# Editing a minibinder against a Marinobacteraceae integrase SAM-like domain protein

Target sequence: MGIPEALRQSSPGLADQLRTAIEKQQLNQRAEQTYLHWIDRFVLFHDLRDPSGFSDEEQQQFLAYLRDSLRLSRARLNQARQALMFFYADVLGKPVTDSTVAA

Starting binder sequence: MSEKERRRRRRLRRLIELLEKHIRGEVTEEDEEEFMEIIRELLKDADESLERILFDAVWFFFYGEGRRVRFSEEFRRRLMEALRAAAR

Predicted starting complex, target first:
């Protein structure tokens, strides 16, 4: 039980945009829960900073933490990567970067 | 109860002990290394519910410099209750 709704605390409008994008993409409940989980953990990792202005570096720092510090499985890392790609591409409308795709 | 489950419960109980040392301000570098090793072992087989609890435990244990997140007494209580429930 962490600090709930980290994205809402950081950027309330983005939480609504995320929900809208999930509905638009017709994601099932499991995929929705997975994306919400990883995006909240990403924002929490960066101390509730607004993620809309982040560069690739913040994404890489989070993925490196999951890989190197927590040693999560490749499957869990891929889930986190997919959630970040969805967030920046489909919610924020930003181009997918080489560091997120290549890793 | 299986041996895998007994190891999991022992690890959770040790994790709780280390968190209590943290609350008392008594954690050493050796304790930090042990804490992370236990976290990594538990994460190998954690379902999503336990995974969330373990992420919160890591944040709480290394609470300190450079973080804006402030841990309320309610957060601490909920974390410890969740770990104790998982350790039963």
């Amino acid at each position: 039980m962490g600090i709930p709704e980290a994205l809402r605390q950081s950027s309330p409008g983005l939480a609504d945009q995320l929900r809208t994008a999930i509905e638009k993409q017709q994601l099932n409940q499991r995929a929705e829960q997975t994306y919400l989980h990883w995006i909240d953990r990403f924002v929490l990792f960066h101390d509730l900073r607004d993620p809309s202005g982040f560069s690739d570096e913040e994404q890489q720092q989070f993925l490196a933490y999951l890989r190197d510090s927590l040693r999560l499985s490749r499957a869990r890392l891929n889930q986190a990567r997919q959630a970040l790609m969805f967030f920046y591409a489909d919610v924020l409308g930003k181009p997918v970067t080489d560091s997120t795709v290549a890793a | 109860m299986s041996e895998k489950e007994r190891r999991r419960r022992r690890r959770l109980r040790r994790l709780i002990e280390l968190l209590e040392k943290h609350i008392r301000g008594e954690v050493t570098e050796e304790d930090e290394e042990e804490f992370m090793e236990i976290i990594r072992e538990l994460l190998k087989d954690a379902d999503e519910s336990l995974e969330r609890i373990l992420f919160d435990a890591v944040w709480f244990f290394f609470y300190g410099e450079g973080r804006r997140v402030r841990f309320s007494e309610e957060f601490r209580r909920r974390l410890m209750e969740a770990l104790r429930a998982a350790a039963r």

The target was an integrase SAM-like N-terminal domain-containing protein from Marinobacteraceae, or possibly one domain of it, and the binder was an 88-residue helical miniprotein. All structures and binding effects described here were predicted by computer, not measured in a laboratory.

The site on the target combined a helical face bearing His37, Trp38, Arg41 and Leu44 with a hydrophobic patch around Leu70 and Leu72, with Arg76 and Asp47 offering further charges. The starting binder met it mainly through helix 3, with additional contacts from helix 2 and the loop after helix 3. Every edit below was made in the binder.

1. The first mutant combined Phe55 to Glu with Arg68 to Tyr. Phe55, in helix 3, had rested against target His37, Trp38, Arg41 and Leu70, while the loop residue Arg68 had made a backbone hydrogen bond to target Asp47. With these edits in place, the binder was predicted to bind far worse than the starting design. It could not be placed reliably on the target. Putting a charge into a largely hydrophobic contact was a likely cause, though the two edits were not separated.

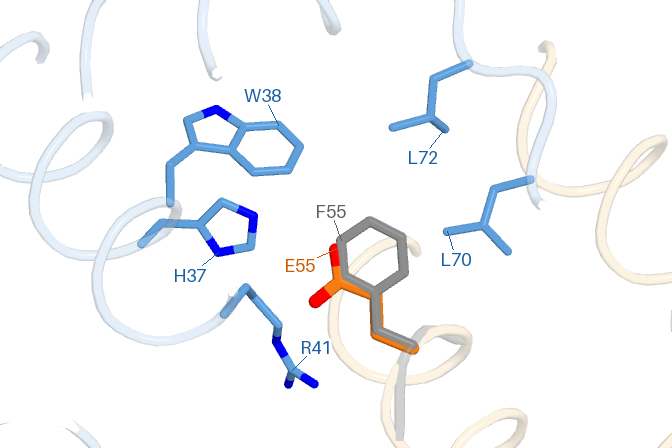
Phe55 to Glu is laid onto the earlier pose near target His37, Trp38, Arg41 and Leu70, with the old side chain gray, the new one orange and target residues blue. These views use one predicted model apiece and draw its polar contacts as dashes; a bond that most other predictions lack is treated as absent in the text.

2. Arg52 to Asp reversed the charge of a helix 3 residue that had leaned on target His37. Of the two, the starting design and this mutant, the better predicted binder was the starting design. No dependable binding geometry emerged. Aspartate may have been too short and polar to replace the packing of arginine's long side chain.

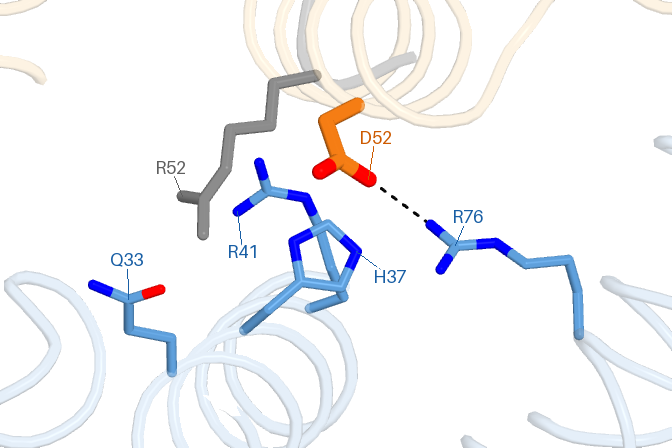
Arg52 to Asp is shown with target Gln33, His37, Arg41 and Arg76.

3. Ile39 to Val was paired with Phe55 to Met. Ile39, in helix 2, had only grazed target Leu70, whereas Phe55 had spanned the surface from target His37 to Leu70. In the model, the pair probably left recognition about the same, and neither edit was kept. Val39 made no lasting contact, but Met55 still lay against target Trp38 and Arg41, suggesting that a flexible hydrophobic side chain could stand in for the ring.

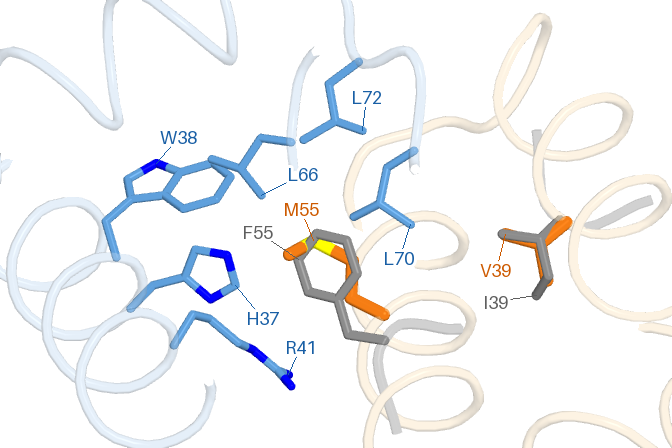
Phe55 to Met and Ile39 to Val are shown with target Trp38, Arg41 and Leu70.

4. Glu48 to Tyr altered a helix 3 residue that had lightly brushed target Thr34 and Arg76. The predicted outcome was a loss of affinity. Tyr48 settled against Arg76, but a backbone hydrogen bond from binder Val69 to target Asp47 disappeared. The added packing perhaps failed to repay the removal of an acid beside a positively charged surface.

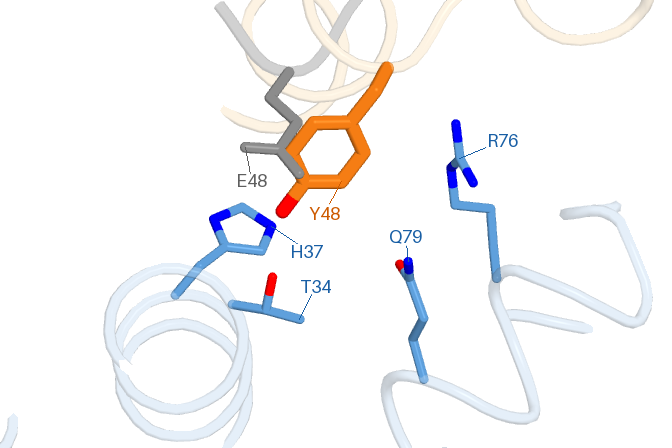
Glu48 to Tyr is shown with target Thr34, His37, Arg76 and Gln79.

5. Glu51 to Met came with Phe75 to Leu. Glu51, in helix 3, had formed a salt bridge with target Arg76, while Phe75, in helix 4, had no consistent partner. With both in place, the binder was expected to bind better, and this mutant became the best design so far. Met51 still packed against Arg76, Leu75 reached target Pro4, and binder Trp59 and Phe71 picked up target Ile3. Wider hydrophobic contact plausibly outweighed the loss of the salt bridge and of binder Val69's hydrogen bond, although neither edit could be credited alone.

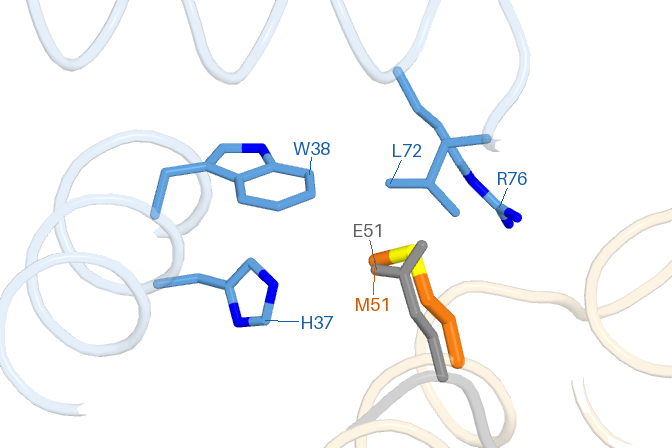
Glu51 to Met is shown with target His37, Trp38, Leu72 and Arg76.

6. On that new background, Leu43 to Glu was combined with Arg68 to Asn. Leu43, in helix 2, had nestled against target Leu70 and Leu72, and Arg68 had contacted target Asp47. Between this mutant and the best design so far, the predictions favored the latter by a wide margin. The mutant had no trustworthy placement. A carboxylate facing two leucines was a reasonable suspect, but the loop edit may have contributed.

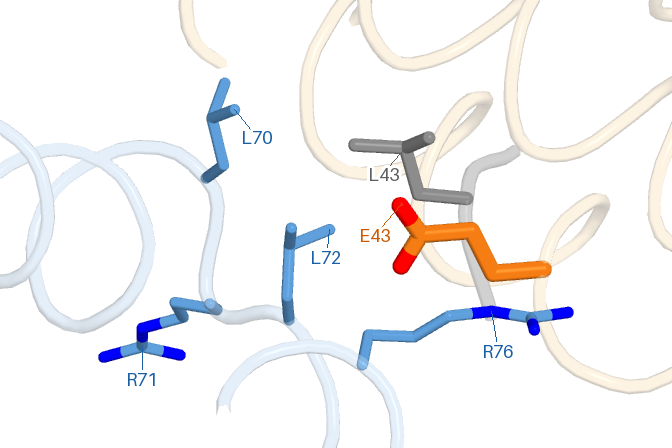
Leu43 to Glu is shown with target Leu70, Arg71, Leu72 and Arg76.

7. Val58 to Arg was joined by Phe71 to Ser. Val58, in helix 3, had skimmed target Tyr65 and Leu70, and the loop residue Phe71 had touched target Ile3. According to the model, the edits probably impaired recognition severely. The geometry of the complex became uncertain. Crowding by a long charged side chain, loss of aromatic packing, or both could have been responsible.

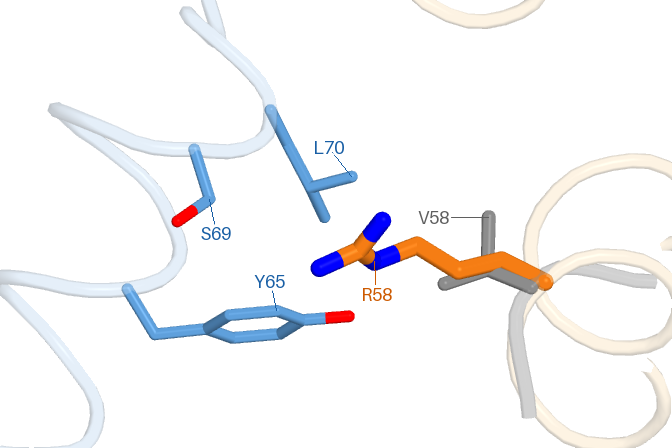
Val58 to Arg is laid onto the earlier pose beside target Tyr65, Ser69 and Leu70.

8. Asp56 to Gly removed a helix 3 side chain that had touched target Gly2 and formed a salt bridge with target Arg41. Affinity was predicted to fall. Gly56 scarcely reached Arg41, and binder Trp59 and Phe71 lost target Ile3, although binder Met51 and Phe55 gained contacts. The missing charge pair was a likely reason, and glycine also tends to loosen helices.

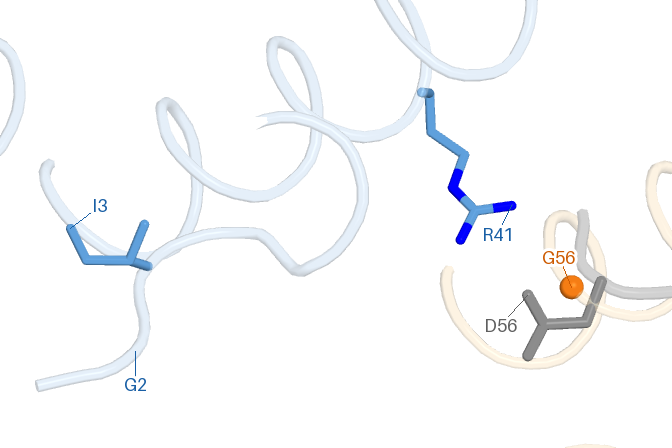
Asp56 to Gly is shown with target Gly2, Ile3 and Arg41.

9. Phe55 to Asp, made alone, replaced the ring that had contacted target His37, Trp38, Arg41, Leu70 and Leu72. With aspartate there, computed binding was far weaker. No reliable pose was found. This single edit supported the suspicion raised by the first mutant: despite the nearby Arg41, the pocket appeared to need a hydrophobic occupant and to reject an acid.

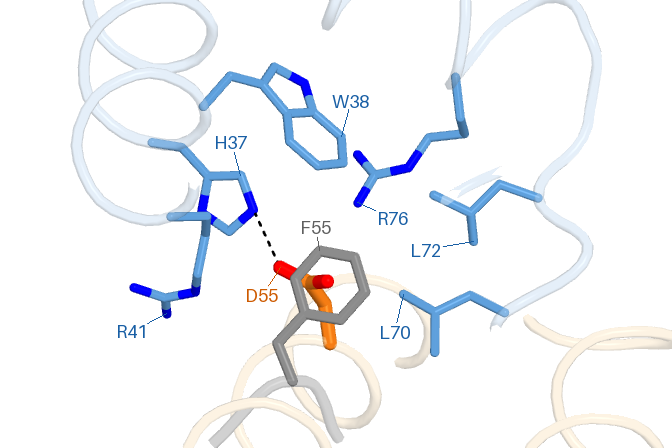
Phe55 to Asp is shown with target His37, Trp38, Arg41, Leu70 and Leu72.

10. Arg52 to Phe revisited the position lying against target His37. Of this mutant and the best design so far, the mutant was by far the better predicted binder, so Phe52 was carried forward with Met51 and Leu75. The ring packed against target His37, Trp38 and Arg41. Binder Glu48 also gained a salt bridge to target Arg30 and a hydrogen bond to target Thr34. An aromatic face probably suited the target's rings and flat guanidinium group, and removing a positive charge near Arg41 may have eased repulsion.

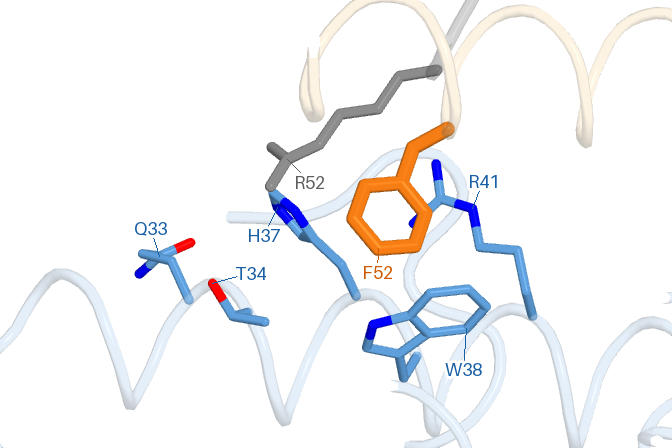
Arg52 to Phe is shown with target Thr34, His37, Trp38 and Arg41.

11. Asp56 to Gly returned, now with Tyr63 to Pro. Asp56 had touched target Ile3 and paired with target Arg41, while Tyr63, further along helix 3, had made no stable contact. The prediction was a loss of affinity. Gly56 only brushed target Arg41 and Leu44, and binder Leu75 left target Pro4. New contacts elsewhere apparently did not offset the missing salt bridge, and proline may also have disturbed the helix.

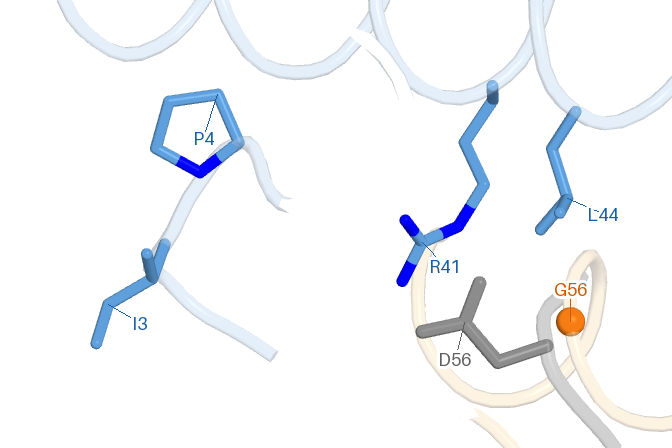
Asp56 to Gly is shown with target Ile3, Pro4, Arg41 and Leu44.

12. Val58 to Ile enlarged a side chain that had sat just within reach of target Tyr65 and Leu70. With isoleucine in place, the binder was modelled to bind worse. Ile58 packed against Leu70, and some contacts appeared elsewhere, but binder Phe55 lost target Leu66. The extra bulk may have shifted its neighbor, though the contacts did not clearly explain the result.

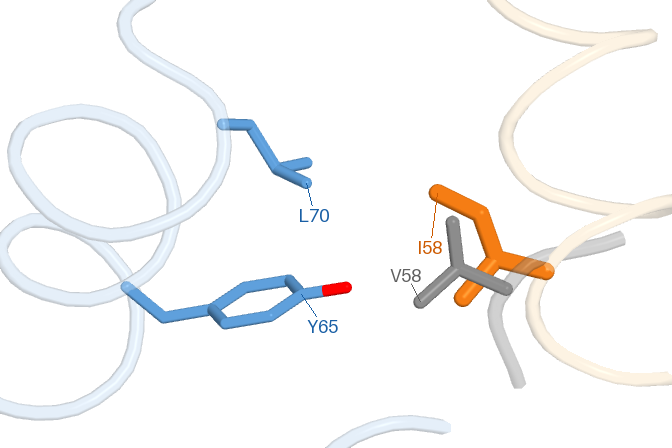
Val58 to Ile is shown with target Tyr65 and Leu70.

13. Phe52 to Asn was paired with Glu65 to Pro. Phe52 had covered target His37, Trp38 and Arg41, whereas the loop residue Glu65 had no regular partner. Of the two designs, the best design so far was predicted to bind much more strongly. Asn52 made only a hydrogen bond to His37, binder Glu48 lost target Arg30 and Thr34, and Pro65 stayed unengaged. Losing the aromatic packing was the likeliest cause, although an effect of proline could not be excluded.

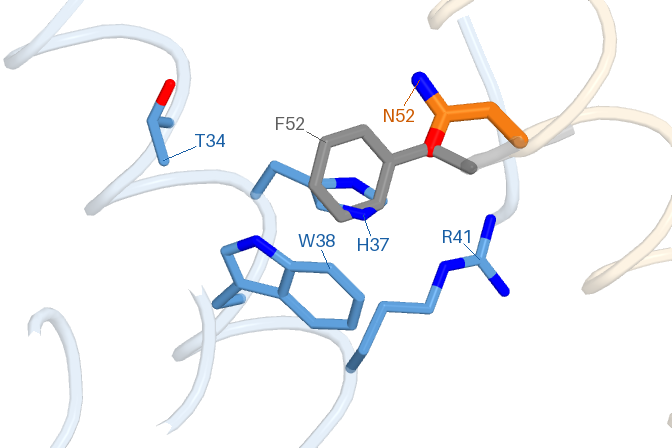
Phe52 to Asn is shown with target Thr34, His37, Trp38 and Arg41.

14. Phe55 to Ile changed the residue then lying among target Trp38, Arg41, Leu66, Leu70 and Leu72. Per the model, recognition probably stayed about the same, and the edit was not kept. Ile55 retained Trp38 and Arg41, while binder Met51 reached Leu72 and binder Val58 reached Leu70. Neighboring hydrophobic residues seemed able to cover for the smaller side chain.

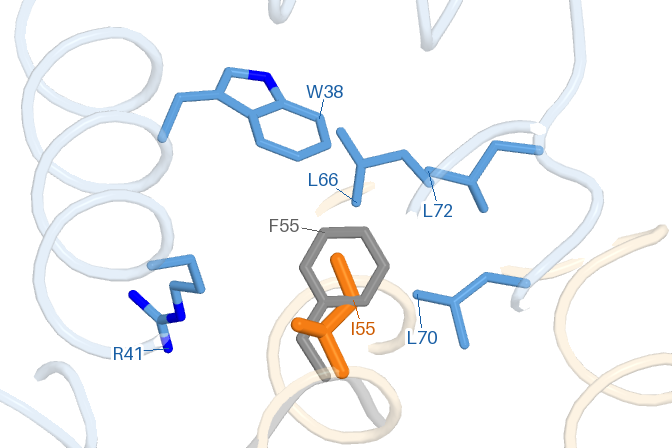
Phe55 to Ile is shown with target Trp38, Arg41, Leu66, Leu70 and Leu72.

15. Arg67 to Ala shortened a loop residue that had formed a salt bridge with target Asp47. The predicted outcome was essentially no change in affinity, and Arg67 stayed. Ala67 made no persistent contact. The bridge probably contributed little, as is common for charge pairs that compete with water.

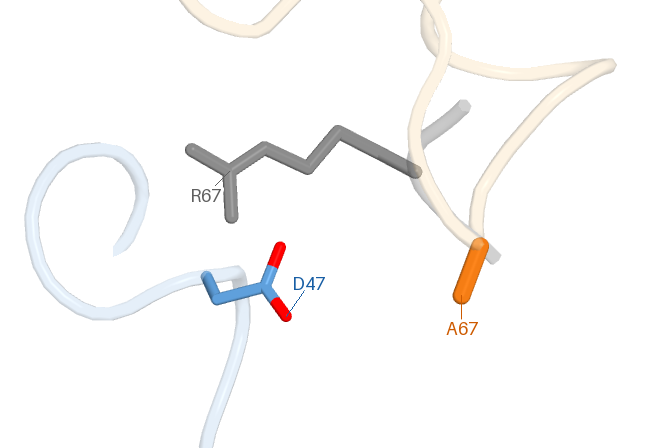
Arg67 to Ala is shown with target Asp47.

16. Trp59 to Leu replaced a helix 3 residue that had rested on target Leu44 and hydrogen bonded to its backbone. With leucine there, the binder was expected to bind about equally well, and Trp59 was retained. Leu59 lost the hydrogen bond but still met Leu44, suggesting that hydrophobic contact was enough at this position.

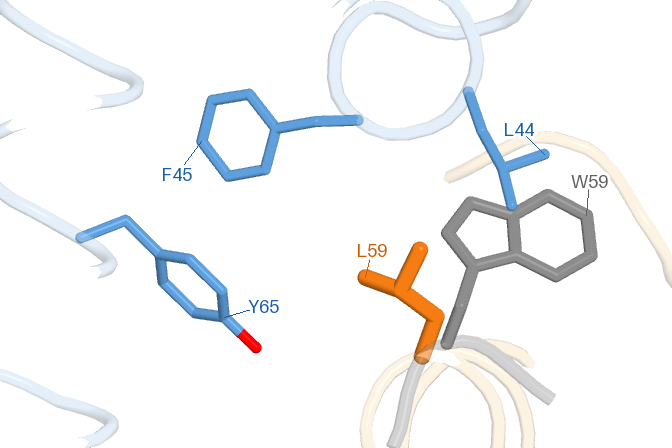
Trp59 to Leu is shown with target Leu44, Phe45 and Tyr65.

The best design overall was mutant 10, carrying Glu51 to Met, Arg52 to Phe and Phe75 to Leu. It was predicted to bind far better than the starting design, and its interface was modelled with confidence.

Final binder sequence: MSEKERRRRRRLRRLIELLEKHIRGEVTEEDEEEFMEIIRELLKDADESLMFILFDAVWFFFYGEGRRVRFSEELRRRLMEALRAAAR

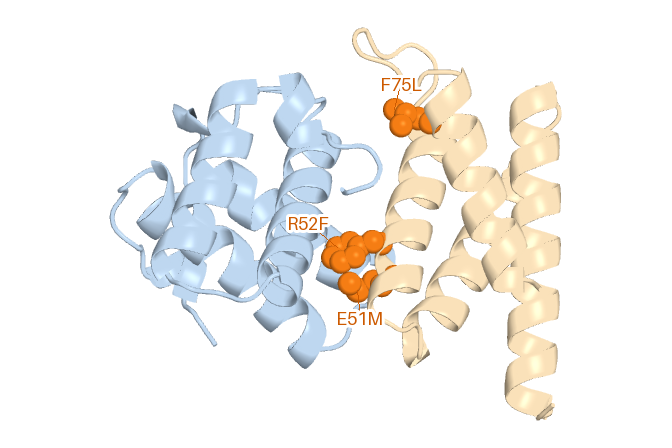
The whole final complex is shown with the target pale blue, the binder pale orange and the side chains that differ from the start as orange spheres.

Against this target, the predictions favored a hydrophobic face on binder helix 3 supported by acids. The clearest gain came from an aromatic ring at position 52, against target His37, Trp38 and Arg41. Binder position 55 needed a hydrophobic side chain, with Phe, Met and Ile all accommodated. Met51 and Leu75 were favored as a pair, and Leu43 covered target Leu70 and Leu72. The acids worth keeping were binder Glu48, facing target Arg30 and Thr34, and binder Asp56, facing target Arg41. Binder positions 59 and 67 were more forgiving, accepting Leu and Ala respectively.

In the binder, the predictions argued against acids at 52 or 55, glycine at 56, tyrosine at 48 and even modest extra bulk at 58. Glu43, Asn52 and Ser71 also looked unfavorable, although each was tested only alongside another edit.